# Reshaping a nanobody against a bacterial germin

A tryptophan stands out on one face of this bacterial germin, lying on a strand near tyrosine, phenylalanine and leucine side chains. Acidic residues and an asparagine-rich loop complete the site, which a nanobody (VHH) covers with its three CDR loops and part of its framework.

Target sequence: MKIIKNGTQPYIKEQLKDYFTGDVGLDMLFEADEPSNVSFGHVNFMPESRTKWHTHPRGQILIVTSGQGYIQIEGEDKEYIKCGDIVWIDANEKHWHGATKTTKMSHIAIQENKNGNNVTWLEEVSNQEYLL

Starting nanobody: QVQLQESGGGLVQAGGSLRLSCAASGTILSKNQVGWYRQAPGKEREFVATIPPFGFIRYADSVKGRFTISRDNAKNTVYLQMNSLKPEDTAVYYCAVWVLGYAGDPYWGQGTQVTVSS

Structure prediction before any mutation:
């Protein structure tokens, strides 16, 4: 059994700048040993901040832990999400998520590795796309 | 166009050590996820280790505690330190990089042969 204690890991921010837009940080990470392929992150988004477009080879679960934000699948309308919501994103679906224009958002992200990789990062979500 | 060059392979006795290097131009290895993979004759390419741009370094169970992946940003180089080598580690070792903004497969190097004699 492993217990990942909140507040015991370094806050990660600088390394995210190429993969996120705006002020975003990670305060908790976990990766399971085999036979599981699960990885876990707790992500904190300041207002207007968001991911780049990306995909996951085995899908992703988001669990919103505080605040409110958006998620969008390429080619679909932007969806509002808030604390308590759970989102399932299918394998290889191109998407982004982040905070609203005026409020913060935090969520747990859970994804699985396939051959050592769990994500493909794509282009930035422009301000125009974000505000639609 | 991304070009990766592996080096440091060779012949070594069981129990010995080797250090593999993966080099590329610019900052591509310092800013992206980089991995080491290996392929023995007649087998599929298998995962060895990855170093992500953020988050945890990952290792295959078969190499945990023996291999260490690392990144030298000043030299724009990723290393695989292989200790306590076993004959089953014999393979061609490949460097791979997942370049930000590219969908699909990673870029692969040409590989470097590692042979571990008993």
């Amino acid at each position: 059994m492993k217990i990942i204690k909140n507040g015991t890991q370094p806050y990660i921010k600088e390394q995210l700048k190429d993969y996120f837009t705006g002020d975003v940080g990670l305060d908790m990470l976990f990766e399971a040993d085999e036979p599981s392929n699960v990885s876990f992150g707790h992500v904190n988004f300041m207002p207007e901040s968001r991911t780049k477009w990306h995909t996951h080879p085995r899908g992703q679960i988001l669990i919103v832990t505080s605040g409110q934000g958006y998620i969008q699948i390429e080619g679909e309308d932007k969806e509002y999400i808030k604390c308590g919501d759970i989102v399932w994103i299918d394998a290889n679906e191109k998407h982004w998520h982040g905070a609203t224009k005026t409020t913060k958002m935090s969520h747990i992200a859970i994804q699985e590795n396939k051959n050592g990789n769990n994500v493909t990062w794509l282009e930035e979500v422009s301000n125009q796309e974000y505000l639609l | 166009q991304v070009q990766l060059q592996e080096s440091g392979g060779g012949l070594v006795q069981a129990g010995g050590s080797l250090r593999l290097s993966c080099a590329a131009s610019g900052t591509i290895l310092s800013k992206n996820q980089v991995g080491w993979y290996r392929q023995a004759p007649g087998k599929e390419r298998e995962f060895v280790a990855t170093i992500p741009p953020f988050g945890f370094i990952r290792y295959a169970d078969s190499v945990k505690g023996r291999f260490t992946i690392s990144r030298d940003n000043a030299k724009n180089t990723v290393y695989l330190q292989m200790n306590s080598l076993k004959p089953e580690d014999t393979a061609v070792y490949y460097c791979a990089v997942w370049v930000l903004g590219y969908a699909g497969d990673p870029y692969w190097g040409q590989g470097t042969q590692v042979t571990v004699s008993s």

All structures and outcomes here are computed, and none has been tested in an experiment. Each design mutates the parent, meaning the best nanobody so far, and is compared with it. Positions run sequentially along each chain, without an antibody numbering scheme.

## 1. Position 101

Next to the parent, the variant with G to I at position 101 is predicted to bind the target far worse. The parent's G101, in CDR3, makes a backbone-to-backbone hydrogen bond with target W121, whereas the variant has no reliable pose. Glycine allows close approaches and unusual backbone angles, which a branched isoleucine may prevent. The parent stays.

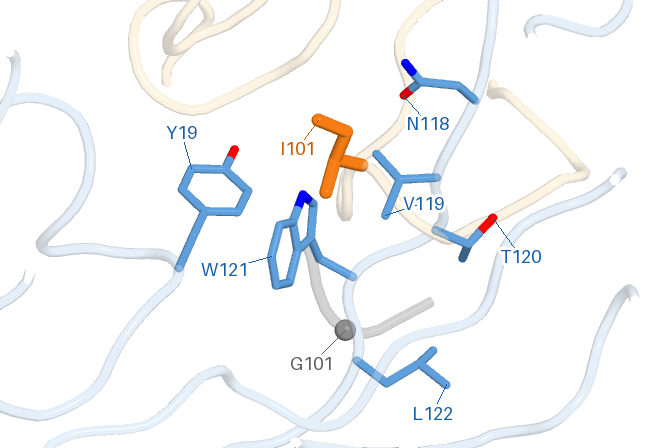
G to I at position 101, overlaid on the parent's pose near target Y19, T120 and W121, with the old side chain gray, the new one orange and target residues blue. These views use one predicted model apiece and draw its polar contacts as dashes; the text follows the consensus of the predictions, so the two can differ.

## 2. Position 58

R to N at position 58 weakens predicted binding. In CDR2, R58 lies against target E31 and N113, forming a salt bridge with the first and a hydrogen bond with the second. Asparagine, shorter and uncharged, only grazes them, which probably accounts for the loss. Arginine is kept.

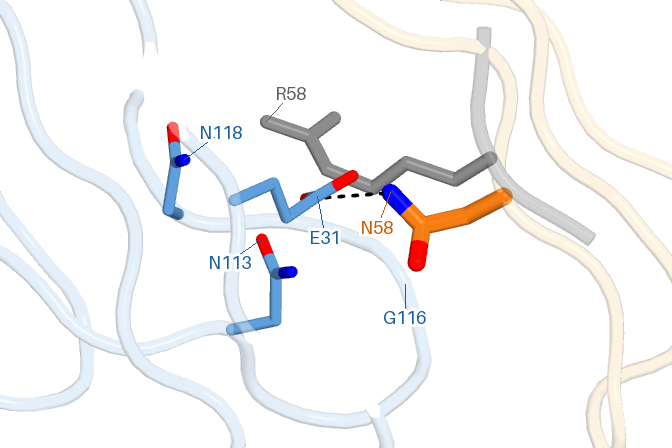
R to N at position 58, with target E31, N113 and G116.

## 3. Positions 53, 54 and 56

Owing to P to L at position 53, F to Y at position 54 and F to Q at position 56, the modelled complex weakens sharply. These CDR2 residues form a hydrophobic surface in the parent. P53 rests on target Y19, F54 sits among L16, Y19, F20, L26 and W121, and F56 covers L29, F30 and E31.

No dependable pose emerges for the variant. Adding polar groups while removing a rigid proline could disrupt this surface, but no single mutation can be blamed. All three are dropped.

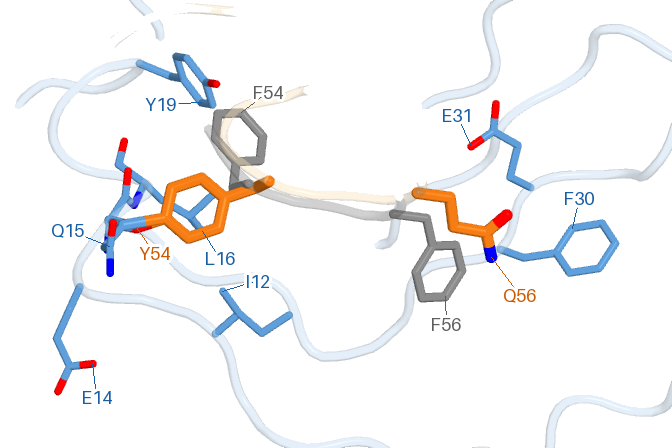
F to Y at position 54 and F to Q at position 56, with target L16, Y19, F30 and E31.

## 4. Positions 58, 100 and 101

The variant with R to S at position 58, L to G at position 100 and G to R at position 101 is expected to bind far worse than the parent. Its placement is uncertain. Serine cannot replace the salt bridge to target E31, glycine removes the side chain that lay on target D18, Y19 and W121, and arginine adds bulk where the backbones met. Any of these could contribute, and the parent stands.

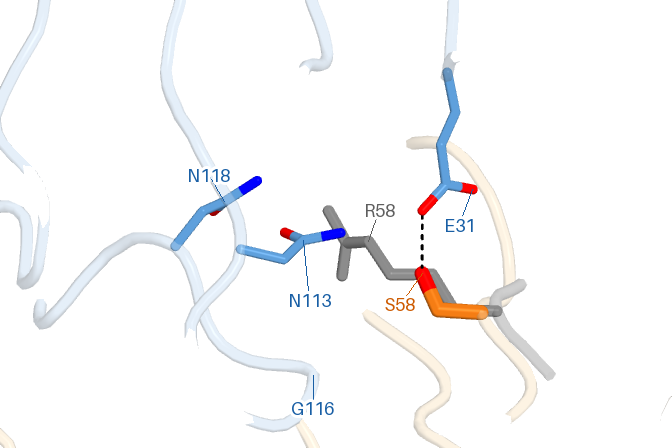
R to S at position 58, with target E31, N113 and N118.

## 5. Positions 53, 54 and 101

Combining P to K at position 53, F to Y at position 54 and G to Q at position 101 greatly weakens predicted binding. The mutations put a charge where proline met target Y19, a hydroxyl on the ring in the hydrophobic cluster, and a side chain on the glycine beside target W121. With no trustworthy pose and three changes at once, the cause stays open. None is retained.

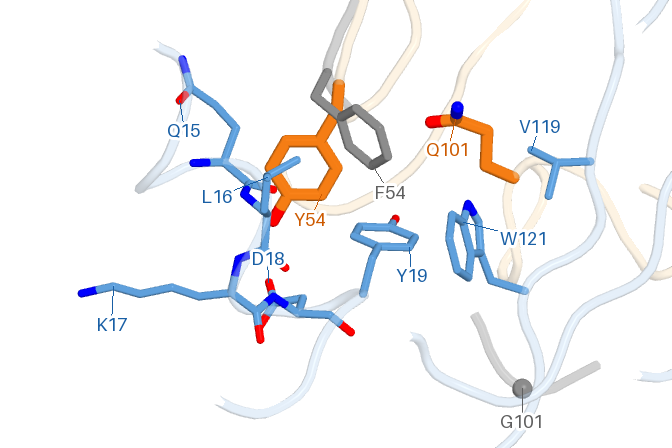
F to Y at position 54 and G to Q at position 101, overlaid on the parent's pose near target L16, Y19 and W121.

## 6. Position 55

With G to P at position 55, the modelled complex holds about as well as before. Either residue merely brushes target L29 from CDR2. Elsewhere, binder R58 gains contact with target G116, while binder K31 loses its backbone hydrogen bond to target Y19, and these shifts may offset each other. The parent keeps its glycine.

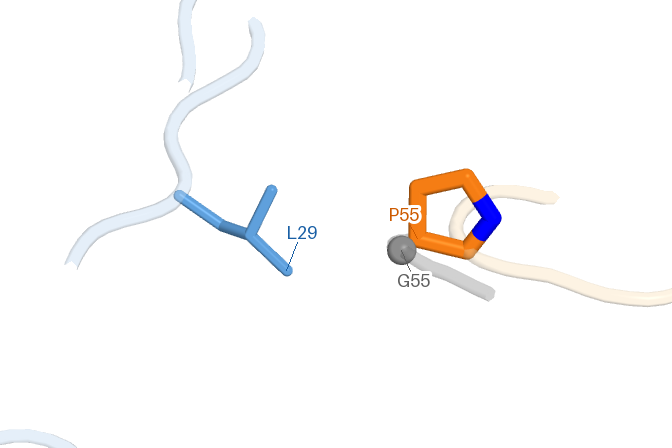
G to P at position 55, with target L29.

## 7. Positions 31, 54 and 102

Compared with the parent, the variant with K to N at position 31, F to W at position 54 and Y to R at position 102 is predicted to bind better. In CDR1, N31 preserves the backbone hydrogen bond to target Y19 and adds a hydrogen bond to D18. W54 keeps the phenylalanine's partners and also reaches target Q15. R102, in CDR3, is as marginal to the interface as the tyrosine was.

The new hydrogen bond and the broader ring are both plausible causes, though neither is tested alone. This design becomes the parent.

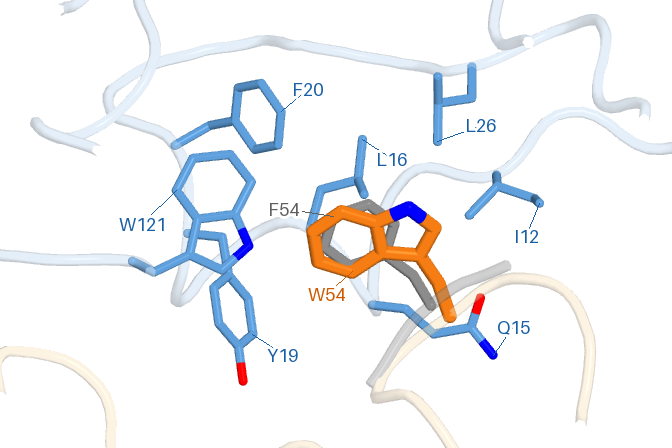
F to W at position 54, with target Q15, L16, Y19, F20, L26 and W121.

## 8. Position 54

W to L at position 54 severely weakens predicted binding. The tryptophan spans the target's cluster from Q15 and L16 to W121, while the leucine variant cannot be placed with confidence. Leucine is also hydrophobic, so the result suggests that the site needs the size and flat face of an aromatic ring. W54 stays.

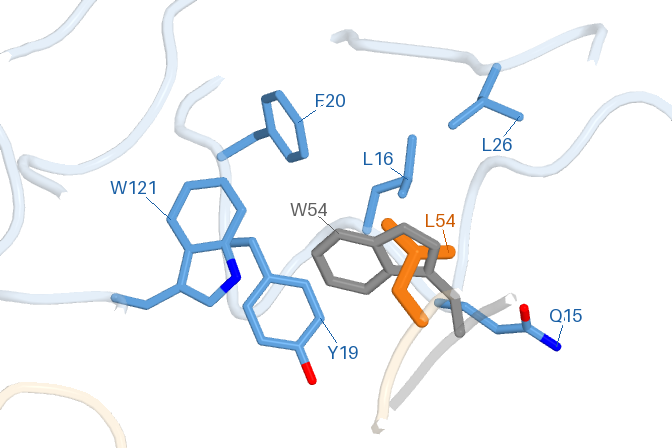
W to L at position 54, with target L16, Y19, F20 and W121.

## 9. Positions 32, 56 and 101

Owing to N to D at position 32, F to M at position 56 and G to L at position 101, the computed complex becomes much weaker. It has no convincing pose. In the parent, N32 of CDR1 only skims target Y19, F56 lies over target L29 to E31, and G101 pairs with the backbone of target W121. Replacing that glycine was costly by itself in design 1, but the new charge or lost ring could also matter. The set is discarded.

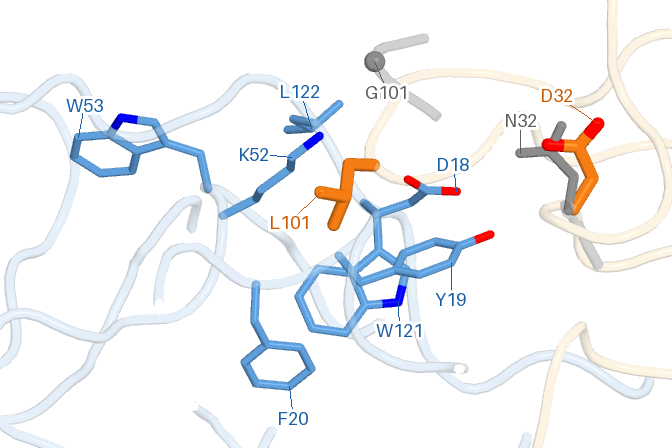
G to L at position 101 and N to D at position 32, overlaid on the parent's pose near target D18, Y19 and W121.

## 10. Position 32

Next to the parent, the variant with N to L at position 32 is predicted to bind better. Leucine, like asparagine, has only glancing contact with target Y19. Neighbouring N31 now rests against target Q15, but binder Q33 loses a hydrogen bond to the backbone of target G116. Binder L100 also loses its contact with target W121, and G101 its backbone hydrogen bond there.

These contacts do not explain the gain, which may arise from how CDR1 settles. L32 is carried forward.

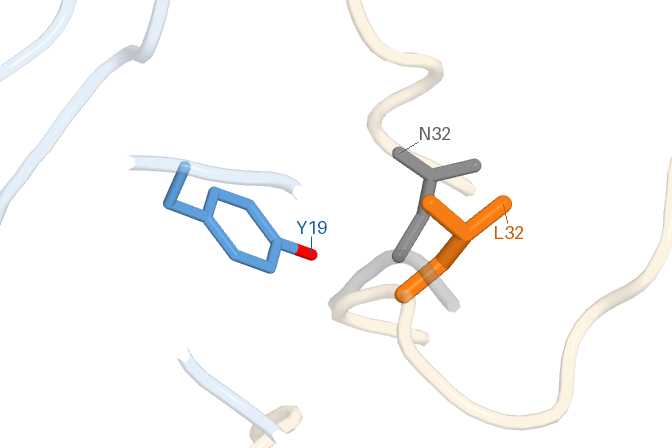
N to L at position 32, with target Y19.

## 11. Positions 50, 56 and 104

Together, T to V at position 50, F to Y at position 56 and G to S at position 104 improve predicted binding. Y56 still covers target L29, F30 and E31, and now hydrogen-bonds to Q9 and the backbone of L29. In CDR2, V50 stays against target G116 but gives up threonine's hydrogen bond to that backbone, while binder R58 gains one. S104, in CDR3, remains peripheral, near target T120 and L122.

Tyrosine offers an appealing explanation, since it adds polar contacts without sacrificing the ring, but its share is not isolated. All three mutations enter the new parent.

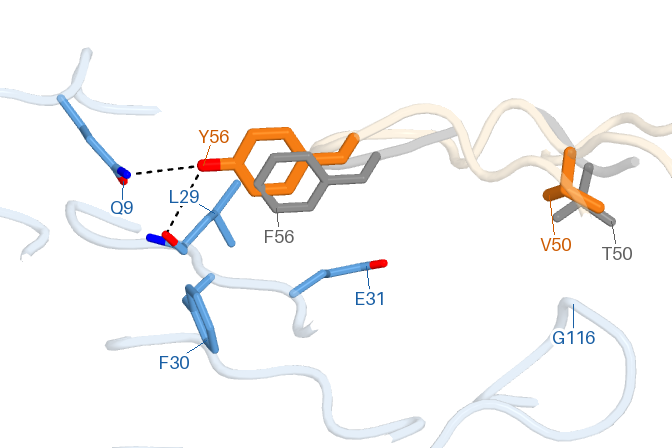
F to Y at position 56 and T to V at position 50, with target Q9, L29, F30, E31 and G116.

## 12. Position 58

Owing to R to H at position 58, the modelled complex weakens greatly. Arginine ties together target E31, N113 and the backbone of G116, whereas histidine scarcely reaches E31. Binder Y56 also loses its hydrogen bond to target Q9. Being shorter and usually neutral, histidine seems unable to bridge these partners. The parent is unchanged.

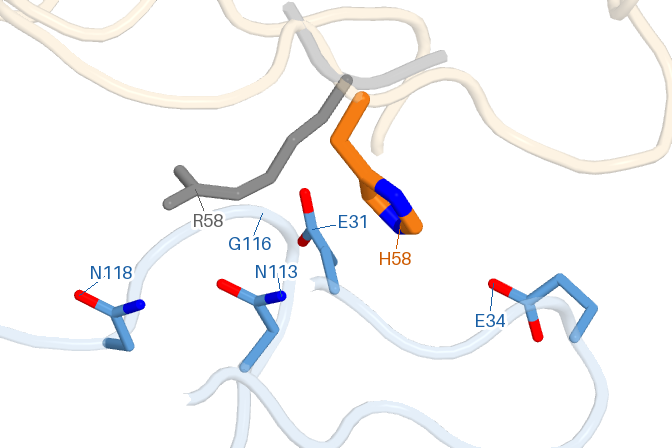
R to H at position 58, with target E31, N113 and G116.

## 13. Position 32

The variant with L to T at position 32 is predicted to bind about as well as the parent. Both side chains just skim target Y19, so the earlier gain apparently does not depend on a large hydrophobic residue here. The hydrogen bond from binder Y56 to target Q9 disappears at no clear cost, suggesting that it is dispensable. L32 remains.

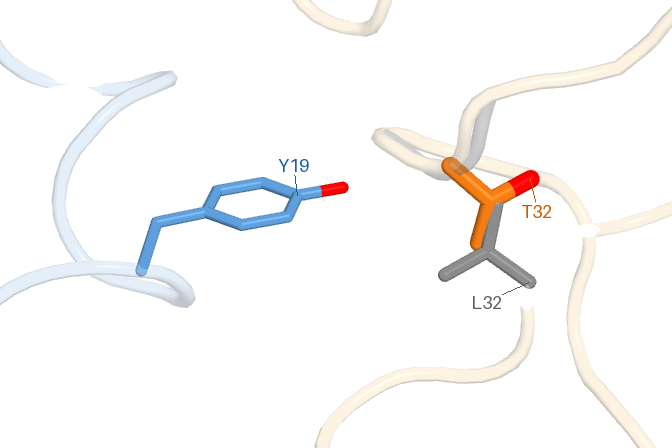
L to T at position 32, with target Y19.

## 14. Position 56

Y to K at position 56 weakens predicted binding. Lysine keeps contact with target E31 and forms a salt bridge with D33, but it loses the packing on L29 and F30 and the hydrogen bonds to Q9 and L29. An ion pair at the surface competes with water and probably cannot repay those losses. Tyrosine is kept.

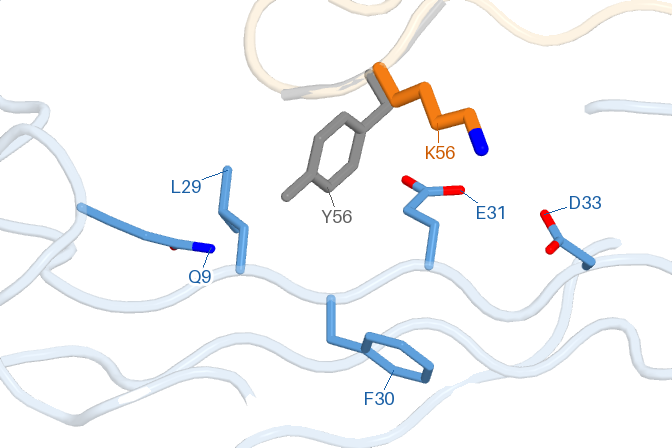
Y to K at position 56, with target Q9, L29, F30, E31 and D33.

## 15. Positions 100, 102 and 103

With L to F at position 100, R to F at position 102 and A to W at position 103, the computed complex is far weaker. The nanobody also docks differently. Position 100 moves from target D18 and Y19 to L16, F20, L26 and W121, much of the patch that W54 occupies in the parent.

The other two CDR3 positions were formerly peripheral. F102 now meets target N113, G116 and N117 and pairs with the backbone of N118. W103 lies against target residues including L29, F40 and Q111, with hydrogen bonds to S39 and W121. These new contacts apparently cannot replace the original arrangement, and the parent stays.

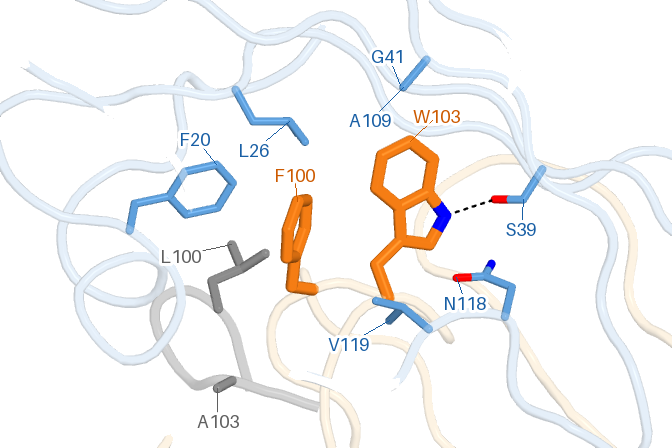
A to W at position 103 and L to F at position 100, with the parent overlaid on the new pose near target F20, L26, S39 and N118.

## 16. Position 53

Next to the parent, the variant with P to G at position 53 is expected to bind worse. Proline presses against target Y19, while glycine makes only faint contact with Q15 and Y19. The cost probably reflects lost packing, and perhaps a looser backbone beside binder W54. P53 is retained.

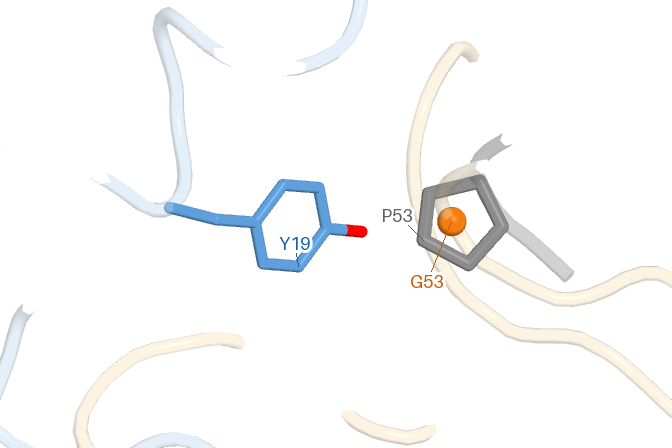
P to G at position 53, with target Y19.

## 17. Position 58

R to K at position 58 sharply weakens predicted binding. No reliable pose is found, even though the positive charge is preserved. Arginine's longer side chain ends in a flat group that can donate hydrogen bonds in several directions. That geometry, beyond charge alone, is probably what lets it engage target E31, N113 and G116 together. R58 stays.

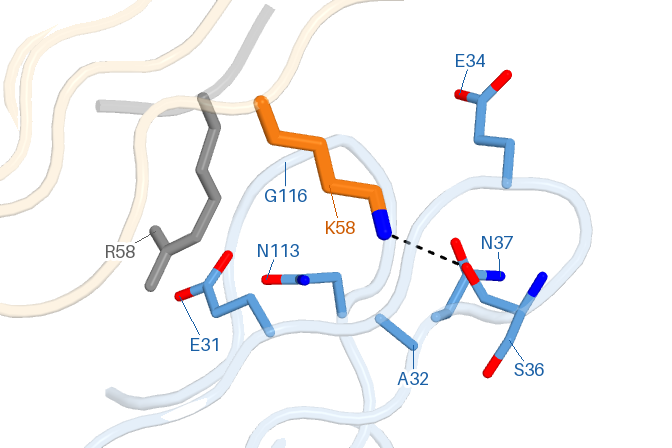
R to K at position 58, with target E31, E34, N113 and G116.

## 18. Positions 31, 56 and 104

Owing to N to W at position 31, Y to L at position 56 and S to H at position 104, the modelled complex weakens greatly. The parent's N31 hydrogen-bonds to target D18 and the backbone of Q15, Y56 supplies a ring and hydroxyl beside target L29, and S104 hardly contacts the target. The variant's pose is uncertain. The changes at 31 and 56 are the likelier causes, though the effects cannot be separated, and the parent stands.

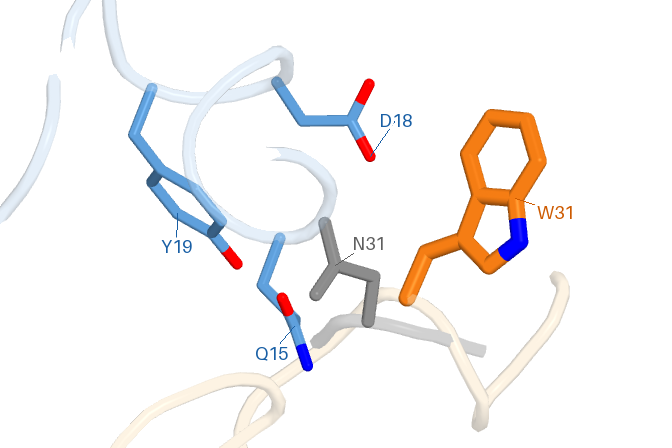
N to W at position 31, overlaid on the parent's pose near target Q15, D18 and Y19.

## What this target wants from a binder

The best nanobody is design 11, which has a confidently modelled interface and is predicted to bind far better than the start. Its accumulated mutations give it N31, L32, V50, W54, Y56, R102 and S104.

Final nanobody: QVQLQESGGGLVQAGGSLRLSCAASGTILSNLQVGWYRQAPGKEREFVAVIPPWGYIRYADSVKGRFTISRDNAKNTVYLQMNSLKPEDTAVYYCAVWVLGRASDPYWGQGTQVTVSS

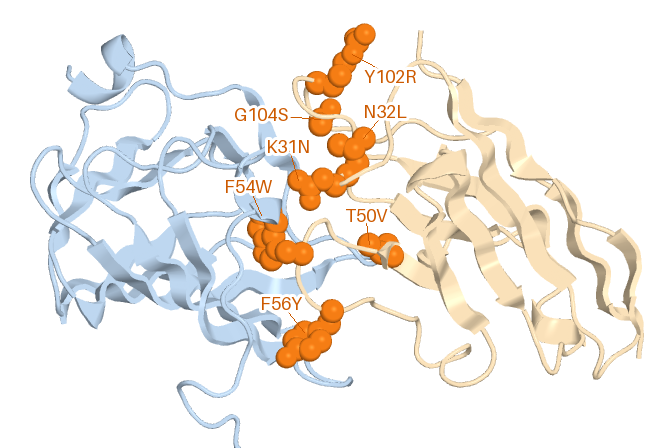
The final complex, with the target pale blue, the nanobody pale orange and the side chains that differ from the start as orange spheres.

The predictions favor an interface centred on CDR2. Position 54 calls for a large aromatic side chain against target L16, Y19, F20 and W121, supported by proline at 53. Position 56 suits a ring over target L29 to E31, with tyrosine adding hydrogen bonds. Position 58 needs arginine to link target E31, N113 and G116, since asparagine, histidine and lysine all fall short.

Around this core, the preferred design has a small polar residue at 31 facing target Q15 and D18, and leucine at 32, where threonine does about as well. Binder Q33, Y37, F47, V50 and W98 contact the target loop from N115 to N117, although none is tested individually. The predictions also favor keeping glycine at 101, as every variant that replaces it fares far worse, even though its hydrogen bond is absent from the final model.

The predictions argue against shrinking the side chains at 53, 54 or 58, trading the ring at 56 for a salt bridge, and loading CDR3 with several new aromatic residues at once.